# Fitting a minibinder to the strands and loops of a DUF1828 protein

The site on this DUF1828 domain-containing protein from Bacillota posed a mixed chemical problem. Its strands presented aromatic and aliphatic side chains, while acidic, basic and neutral polar groups lay close by. A binder had to cover the nonpolar surface while compensating any polar groups it took away from water.

Target sequence: MNNIKIIKNWEDDSLLELKIEAMSEYISVNQLCYIQDTDLEGNGIKIKEFSYNFTNSCYVEFGKKEENFTPAFSLEFLPSDTSGKIKIEVDMEIADNEERKHRCCFYVDSEIGLVEQFGMKLIQMATQNTLEEISLNI

Starting minibinder, 86 residues: SSVDFEFLTKAELEKMSSDELLAHFRSGVEAFRELKKRGDPGSLREAAEVLANMEDIADVFAELAKETGDYLDLQYMLVFVEVYQQ

Predicted complex (target, then binder):
């Protein structure tokens, strides 16, 4: 069972603390990270736009990869054909320090309609205070 | 009346623990918000000075994070400063 879940733990004006949970058949991971609301909205817009033009990949980050050892999470939506099936690379960087950094990378399968809804929900979470949790279930 | 935030030098900050630095950063957040709410040019100039001192707090905290592993708290500080410097 594959699942990507994003929970808005806390927010302050333009700053959000997210709890990100990701799961595949063999791996279950979670992390916290901070993100600015405009970056979260931008991620949602990119994913939604990918759902309408999926011949190119789409890459989004929650947090920033390889910066100050701070926590980061990324999704890469791989190019697809007309089948509507989408492969997503999930990459979680749970920073501690250079010697204790943890990283987990795996793939989940989804479909274009669920990906579109996920992008729209990210925009909602970023722009409205009523959406506390979103999921990309398979 | 005036904001409750003590401007500290980098040397003074370097003597503080991570917990003390985080508490001081949060004090800066409250002062910054109050000054922004007042909105007059003097208050906005002071808000910028508070934010600059908070950036120094984050710099010192970043060095301590190598020992403590408090990288989530560091991210909080860095994102806050980035958001409000724009």
């Amino acid at each position: 069972m594959n699942n990507i879940k994003i929970i808005k733990n806390w927010e302050d004006d333009s700053l959000l603390e997210l709890k990100i949970e990701a799961m595949s058949e063999y791996i279950s991971v979670n992390q916290l990270c901070y993100i600015q609301d405009t970056d979260l909205e931008g991620n949602g817009i990119k994913i939604k736009e990918f759902s309408y033009n999926f011949t190119n990949s789409c890459y989004v980050e929650f947090g920033k990869k390889e910066e100050n050892f701070t926590p980061a999470f990324s999704l890469e939506f791989l190019p697809s054909d007309t089948s509507g099936k989408i492969k997503i690379e999930v990459d979680m960087e749970i920073a501690d320090n250079e010697e204790r950094k943890h990283r987990c990378c795996f793939y989940v399968d989804s479909e274009i309609g669920l990906v579109e809804q996920f992008g729209m929900k990210l925009i909602q979470m970023a722009t409205q205070n009523t959406l506390e949790e979103i999921s990309l279930n398979i | 009346s005036s904001v409750d935030f003590e401007f500290l030098t980098k040397a003074e900050l370097e003597k503080m623990s991570s917990d003390e630095l985080l508490a001081h950063f949060r004090s800066g957040v409250e002062a910054f918000r109050e000054l922004k709410k007042r909105g007059d040019p003097g208050s906005l100039r002071e808000a910028a000075e508070v934010l600059a001192n908070m950036e120094d707090i984050a710099d010192v905290f970043a060095e301590l994070a190598k020992e403590t592993g408090d990288y989530l708290d560091l991210q909080y500080m860095l994102v806050f400063v980035e958001v409000y410097q724009q």

All structures and binding outcomes here were computational estimates, and none was measured.

The starting design met the target mainly through its fourth helix, with binder Arg33 reaching from the second helix to form a salt bridge with target Asp12. Each trial made one replacement in the reference, meaning the best design up to that point, and was judged against it.

## Trial 1: p.Gln75Glu

Predicted binding under p.Gln75Glu was severely impaired. Binder Gln75, in the fourth helix, had rested against target Cys33, Tyr34, Thr70 and Pro71 and hydrogen-bonded to the backbone of Tyr34 and Pro71. The variant could not be placed with confidence. Glutamate has nearly the same shape but cannot donate a hydrogen bond, so it probably left a backbone partner unsatisfied while burying a charge.

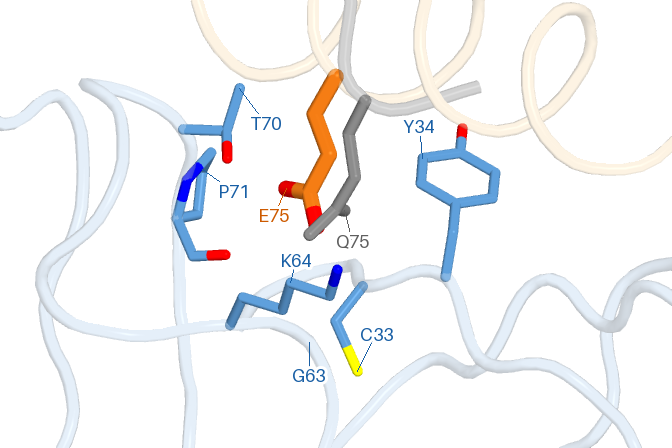
Binder p.Gln75Glu, with the old side chain in gray, the new one in orange, and target residues including Tyr34 and Pro71 in blue. Dashes in these pictures mark polar contacts in a single prediction; a bond that most other predictions lack is treated as absent in the text.

## Trial 2: p.Glu55Lys

For modelled binding, p.Glu55Lys was essentially neutral. Neither residue at this third-helix position made steady contact with the target, which probably explained why reversing the charge mattered so little. The starting design remained the reference.

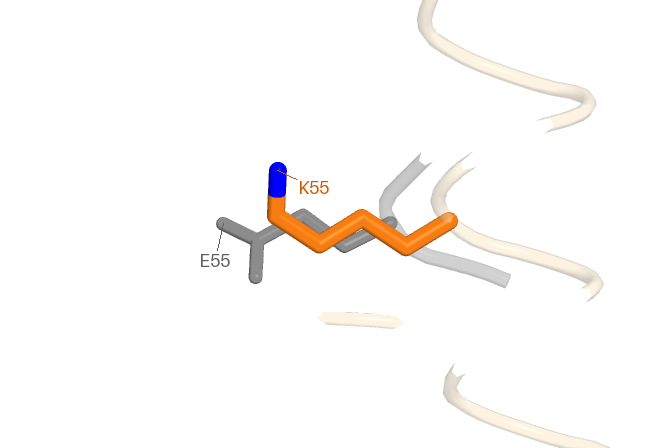
Binder p.Glu55Lys, with no target residue near enough to be drawn.

## Trial 3: p.Val79Gly

This trial examined p.Val79Gly, which diminished predicted binding. Binder Val79 had touched target Leu15 from the fourth helix, and the glycine variant had no reliable bound arrangement. Glycine removes the nonpolar side chain and also loosens helices, and either effect could have contributed.

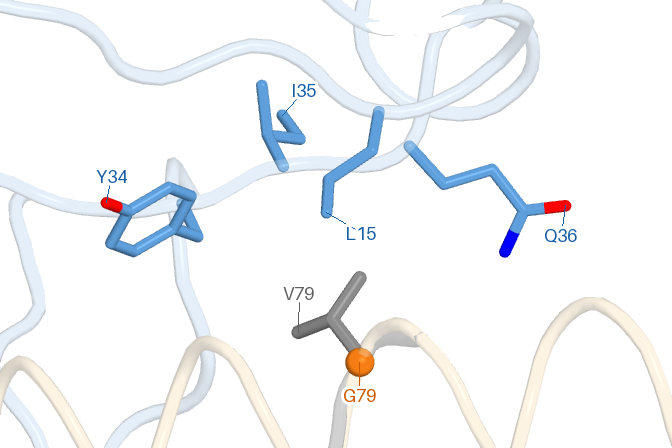
Binder p.Val79Gly, laid onto the reference pose beside target Leu15, Tyr34, Ile35 and Gln36.

## Trial 4: p.Tyr71Glu

Computed binding under p.Tyr71Glu was impaired. Binder Tyr71, early in the fourth helix, had lain against the target loop residues Asn68, Phe69, Ala95, Asp96 and Asn97. With glutamate, the binder's placement became uncertain. A broad ring plausibly covered these loops better than a smaller, charged group near target Asp96.

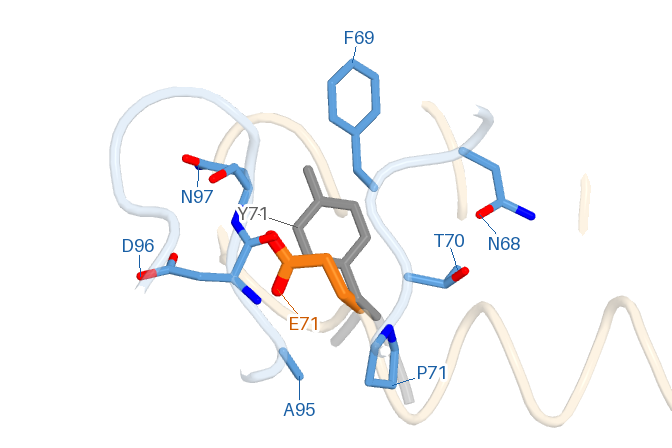
Binder p.Tyr71Glu among target residues including Asn68, Phe69, Ala95, Asp96 and Asn97.

## Trial 5: p.Leu72Gly

For predicted binding, p.Leu72Gly was highly detrimental. Binder Leu72, in the fourth helix, had covered a largely nonpolar stretch of target strand at Leu32, Cys33 and Tyr34. No dependable complex emerged for the variant. Lost hydrophobic burial was a likely cause, although this trial could not separate it from added backbone flexibility.

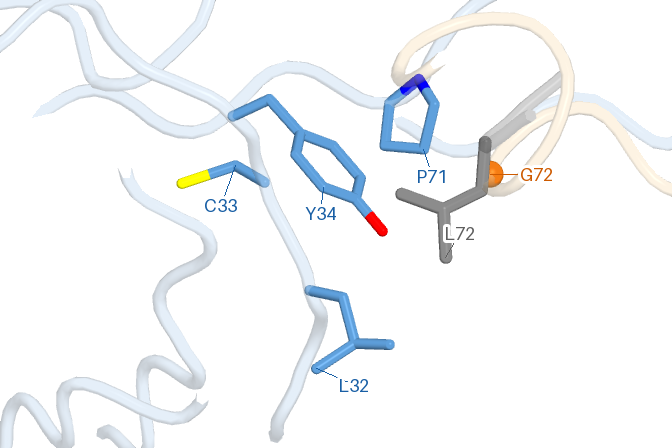
Binder p.Leu72Gly beside target Leu32, Cys33, Tyr34 and Pro71.

## Trial 6: p.Leu72Val

Here p.Leu72Val was examined, and expected binding was greatly diminished. The leucine's fit against target Leu32, Cys33 and Tyr34 again gave way to an uncertain pose. Because valine is also nonpolar, hydrophobicity alone seemed insufficient. Leucine reaches farther and favors a helix more than either valine or glycine does.

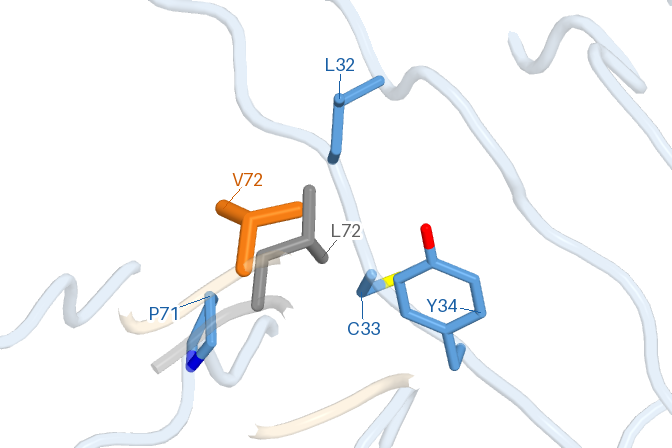
Binder p.Leu72Val facing target Leu32, Cys33, Tyr34 and Pro71.

## Trial 7: p.Gln75Arg

Modelled binding under p.Gln75Arg was strongly impaired. The glutamine had bonded to the backbone of target Tyr34 and Pro71, whereas the arginine variant lacked a trustworthy pose. Arginine can donate hydrogen bonds, but its length and charge probably did not suit a space fitted by a neutral amide.

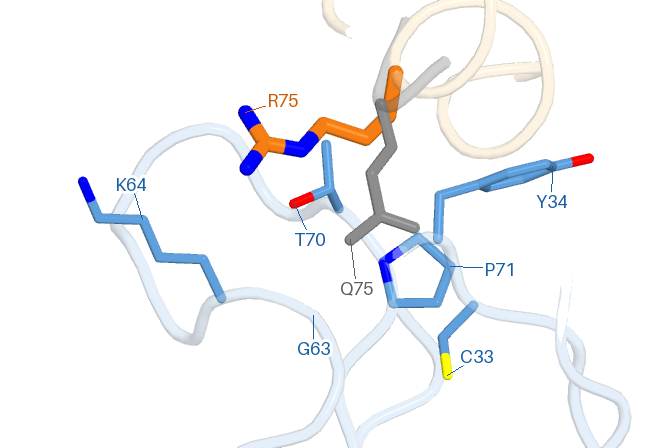
Binder p.Gln75Arg with target residues including Tyr34, Lys64, Thr70 and Pro71.

## Trial 8: p.Gln75Ala

For computed binding, p.Gln75Ala was detrimental, though less so than the charged replacements. Alanine removed the amide that had bonded to the target backbone, and the bound arrangement was again unresolved. Together, the trials at this position suggested that losing the amide was costly and that putting a charge in its place cost more. The reference was still the starting design.

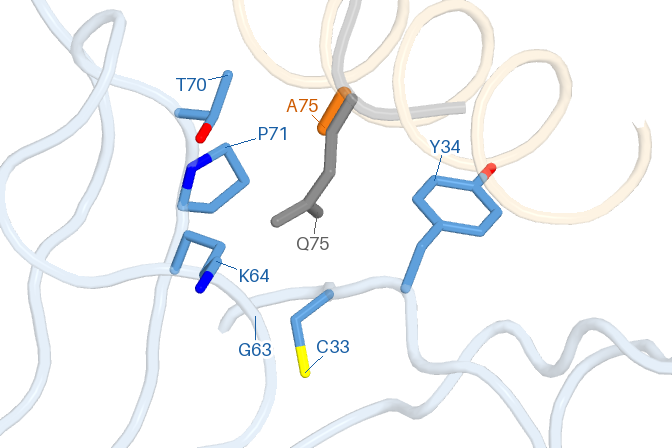
Binder p.Gln75Ala with target residues including Cys33, Tyr34, Thr70 and Pro71.

## Trial 9: p.Val83Ile

This trial examined p.Val83Ile, which enhanced predicted binding. Binder Val83, late in the fourth helix, had contacted target Gln36. Isoleucine kept that contact and also reached target Ser14 and Leu15, while binder Val79 gained contacts with target Tyr34 and Ile35. The extra carbon appeared to fill spare room and let the helix settle against the strands. The replacement was carried forward into a new reference.

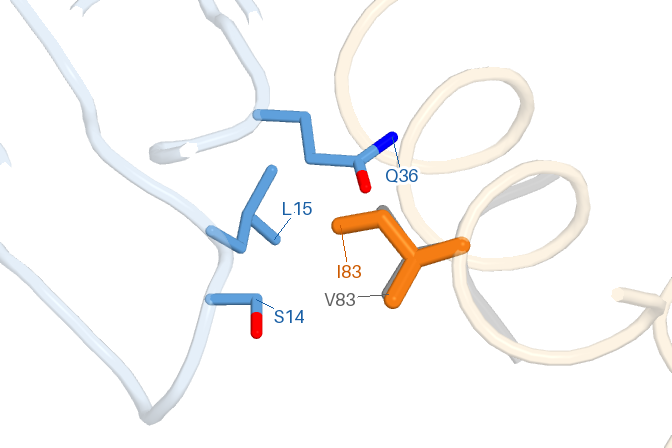
Binder p.Val83Ile beside target Ser14, Leu15 and Gln36.

## Trial 10: p.Glu82Arg

Expected binding under p.Glu82Arg was severely impaired. Binder Glu82, in the fourth helix, had formed a salt bridge with target Lys64 in the starting design but only grazed it in the current reference. The arginine variant could not be positioned reliably. Repulsion from the lysine was plausible, since charges interact without touching, but so faint a contact did not itself explain the size of the loss.

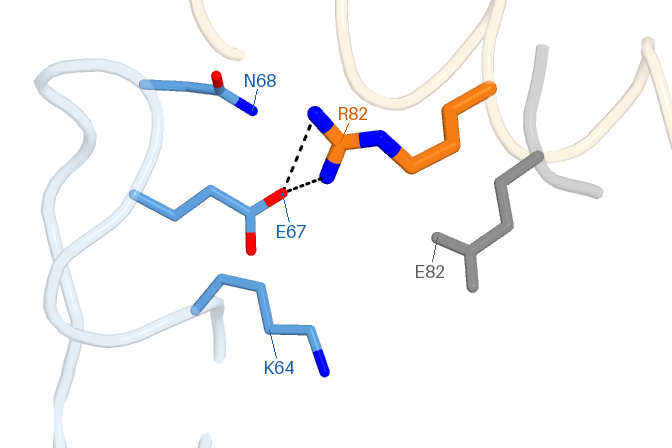
Binder p.Glu82Arg near target Lys64, Glu67 and Asn68.

## Trial 11: p.Glu82Lys

For predicted binding, p.Glu82Lys was also highly detrimental. The glutamate's marginal contact with target Lys64 gave way to a poorly defined complex. Similar results from two differently shaped cations pointed toward charge as the cause. No neutral residue was tried, so lost attraction could not be distinguished from added repulsion.

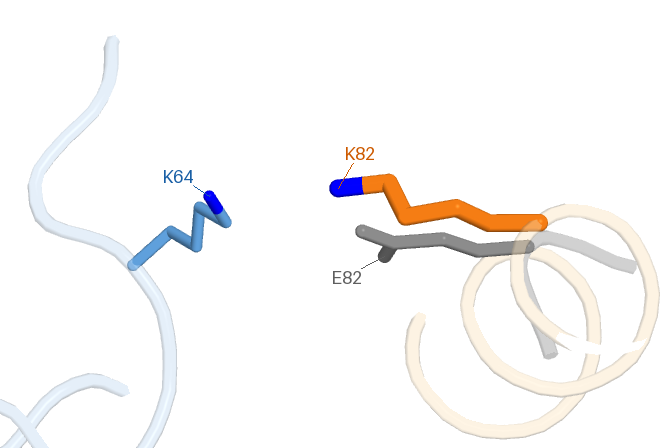
Binder p.Glu82Lys, superimposed on the reference pose near target Lys64.

## Trial 12: p.Tyr76Leu

Here p.Tyr76Leu was examined, and modelled binding was sharply diminished. Binder Tyr76, midway along the fourth helix, had nestled among target Trp10, Leu15 and Tyr34. The leucine variant yielded no convincing placement. This aromatic-rich patch probably needed the reach and flat face of a ring, although a role for the hydroxyl was not excluded.

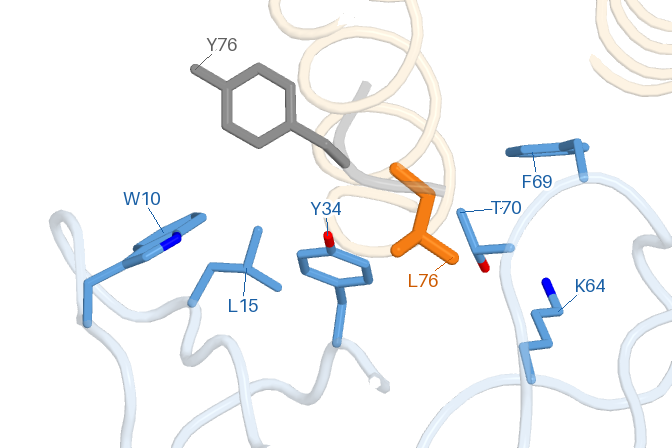
Binder p.Tyr76Leu with target residues including Trp10, Leu15 and Tyr34.

## Trial 13: p.Leu74Tyr

Computed binding under p.Leu74Tyr was roughly preserved. Binder Leu74, in the fourth helix, had touched target Thr70, and tyrosine reached both Thr70 and Asn68. Elsewhere, binder Val79 picked up target Gln36, but binder Tyr71 lost target Asn68. The larger residue seemed to redistribute the packing without a net benefit, and the reference kept leucine.

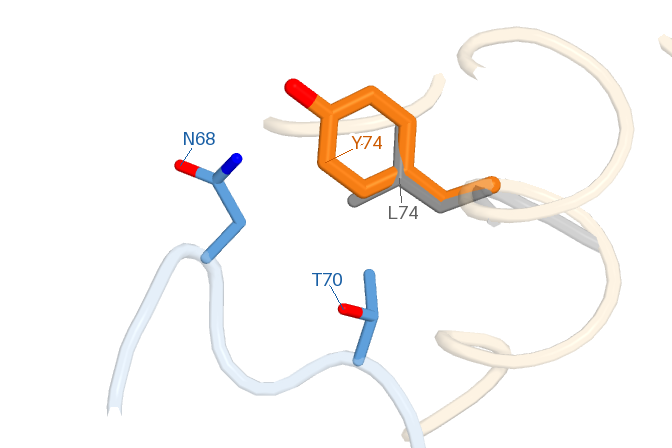
Binder p.Leu74Tyr beside target Asn68 and Thr70.

## Trial 14: p.Phe80Pro

For expected binding, p.Phe80Pro was strongly detrimental. Binder Phe80 had leaned on target Leu15, and the proline variant had no well-supported pose. Proline lacks the backbone amide hydrogen that a helix relies on, so it probably distorted the fourth helix. The result therefore said little about the value of the phenyl ring.

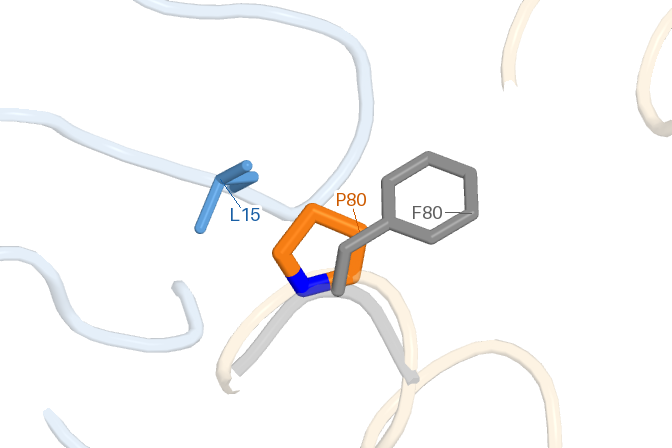
Binder p.Phe80Pro, overlaid on the reference pose beside target Leu15.

## Trial 15: p.Phe80Arg

This trial examined p.Phe80Arg, which greatly enhanced predicted binding. Arginine retained the phenylalanine's contact with target Leu15 and added a salt bridge to target Asp12 and a hydrogen bond to that residue's backbone. Binder Tyr84 also gained packing against target Asp13.

Arginine appeared to suit this boundary between nonpolar and acidic surface, since its aliphatic stem can lie against a leucine while its charged tip pairs with a carboxylate. Unlike proline, it also sits comfortably in a helix. The replacement joined p.Val83Ile in the reference.

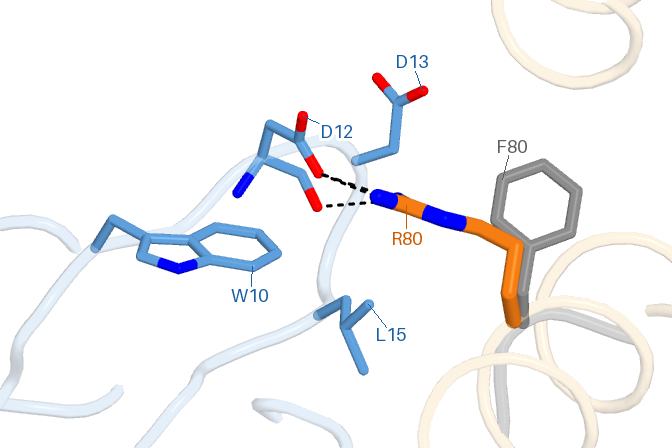
Binder p.Phe80Arg with target Trp10, Asp12, Asp13 and Leu15.

## Trial 16: p.Gln86Thr

Modelled binding under p.Gln86Thr was impaired. Binder Gln86, the terminal residue beyond the fourth helix, had only brushed target Gln36, and threonine made no persistent contact. That small difference did not clearly account for the result. Glutamine was retained.

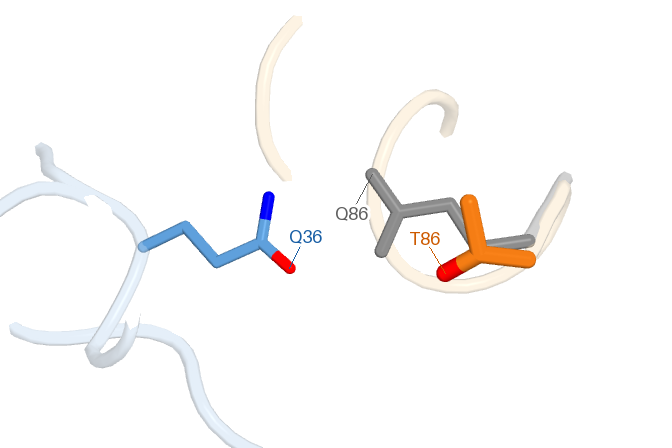
Binder p.Gln86Thr near target Gln36.

## Trial 17: p.Tyr71Glu

For predicted binding, p.Tyr71Glu was detrimental again, now in the reference carrying Ile83 and Arg80. This time the variant's contacts could be read. Glutamate kept target Phe69 and formed a salt bridge with target Arg100, but gave up target Asn68, Ala95, Asp96 and Asn97.

Farther along the helix, binder Tyr76 lost contact with target Trp10, binder Arg80 lost its hydrogen bond to the target Asp12 backbone, and binder Tyr84 lost its hydrogen bond to target Asp13. The new ion pair apparently could not offset the missing ring and a possible shift of the helix. The replacement was not kept.

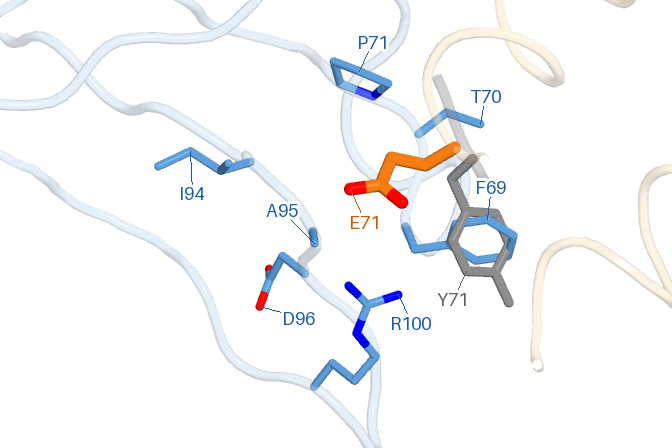
Binder p.Tyr71Glu with target residues including Phe69, Ala95, Asp96 and Arg100.

## The design with p.Phe80Arg and p.Val83Ile

The best design overall came from trial 15 and carried p.Phe80Arg and p.Val83Ile. Its predicted binding was far better than that of the starting design, and its interface was modelled with confidence.

Final sequence: SSVDFEFLTKAELEKMSSDELLAHFRSGVEAFRELKKRGDPGSLREAAEVLANMEDIADVFAELAKETGDYLDLQYMLVRVEIYQQ

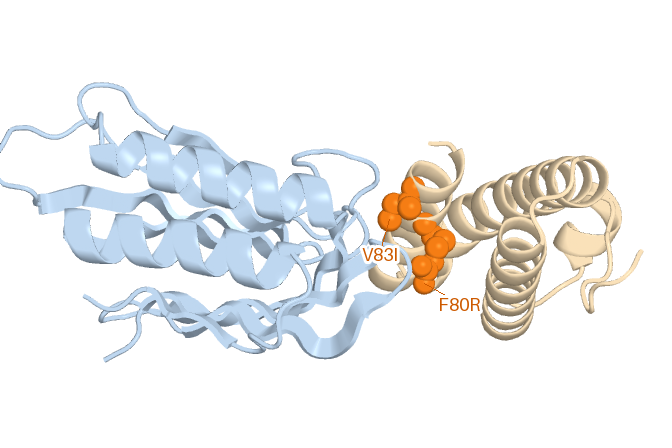
The whole final complex, with the target in pale blue, the binder in pale orange, and the side chains from p.Phe80Arg and p.Val83Ile as orange spheres.

The predictions favored a continuous binder helix with closely fitted side chains. At its core, binder Gln75 offered a neutral amide to the backbone of target Tyr34 and Pro71, and binder Leu72 reached the strand at target Leu32 and Tyr34. Aromatic rings were preferred at binder position 71, over the target loops, and position 76, against target Trp10, Leu15 and Tyr34. Binder Val79 and Ile83 supplied aliphatic packing around target Leu15.

At the acidic edge formed by target Asp12 and Asp13, the models favored arginine at binder position 80. Binder Arg33 and Tyr84 also engaged that edge, though neither was varied. Binder positions 55 and 74 tolerated the replacements tried. The predictions argued against smaller side chains at binder positions 71, 72, 75, 76 and 79, either charge at 75, a positive charge at 82, proline within the contact helix and, for less clear reasons, threonine at 86.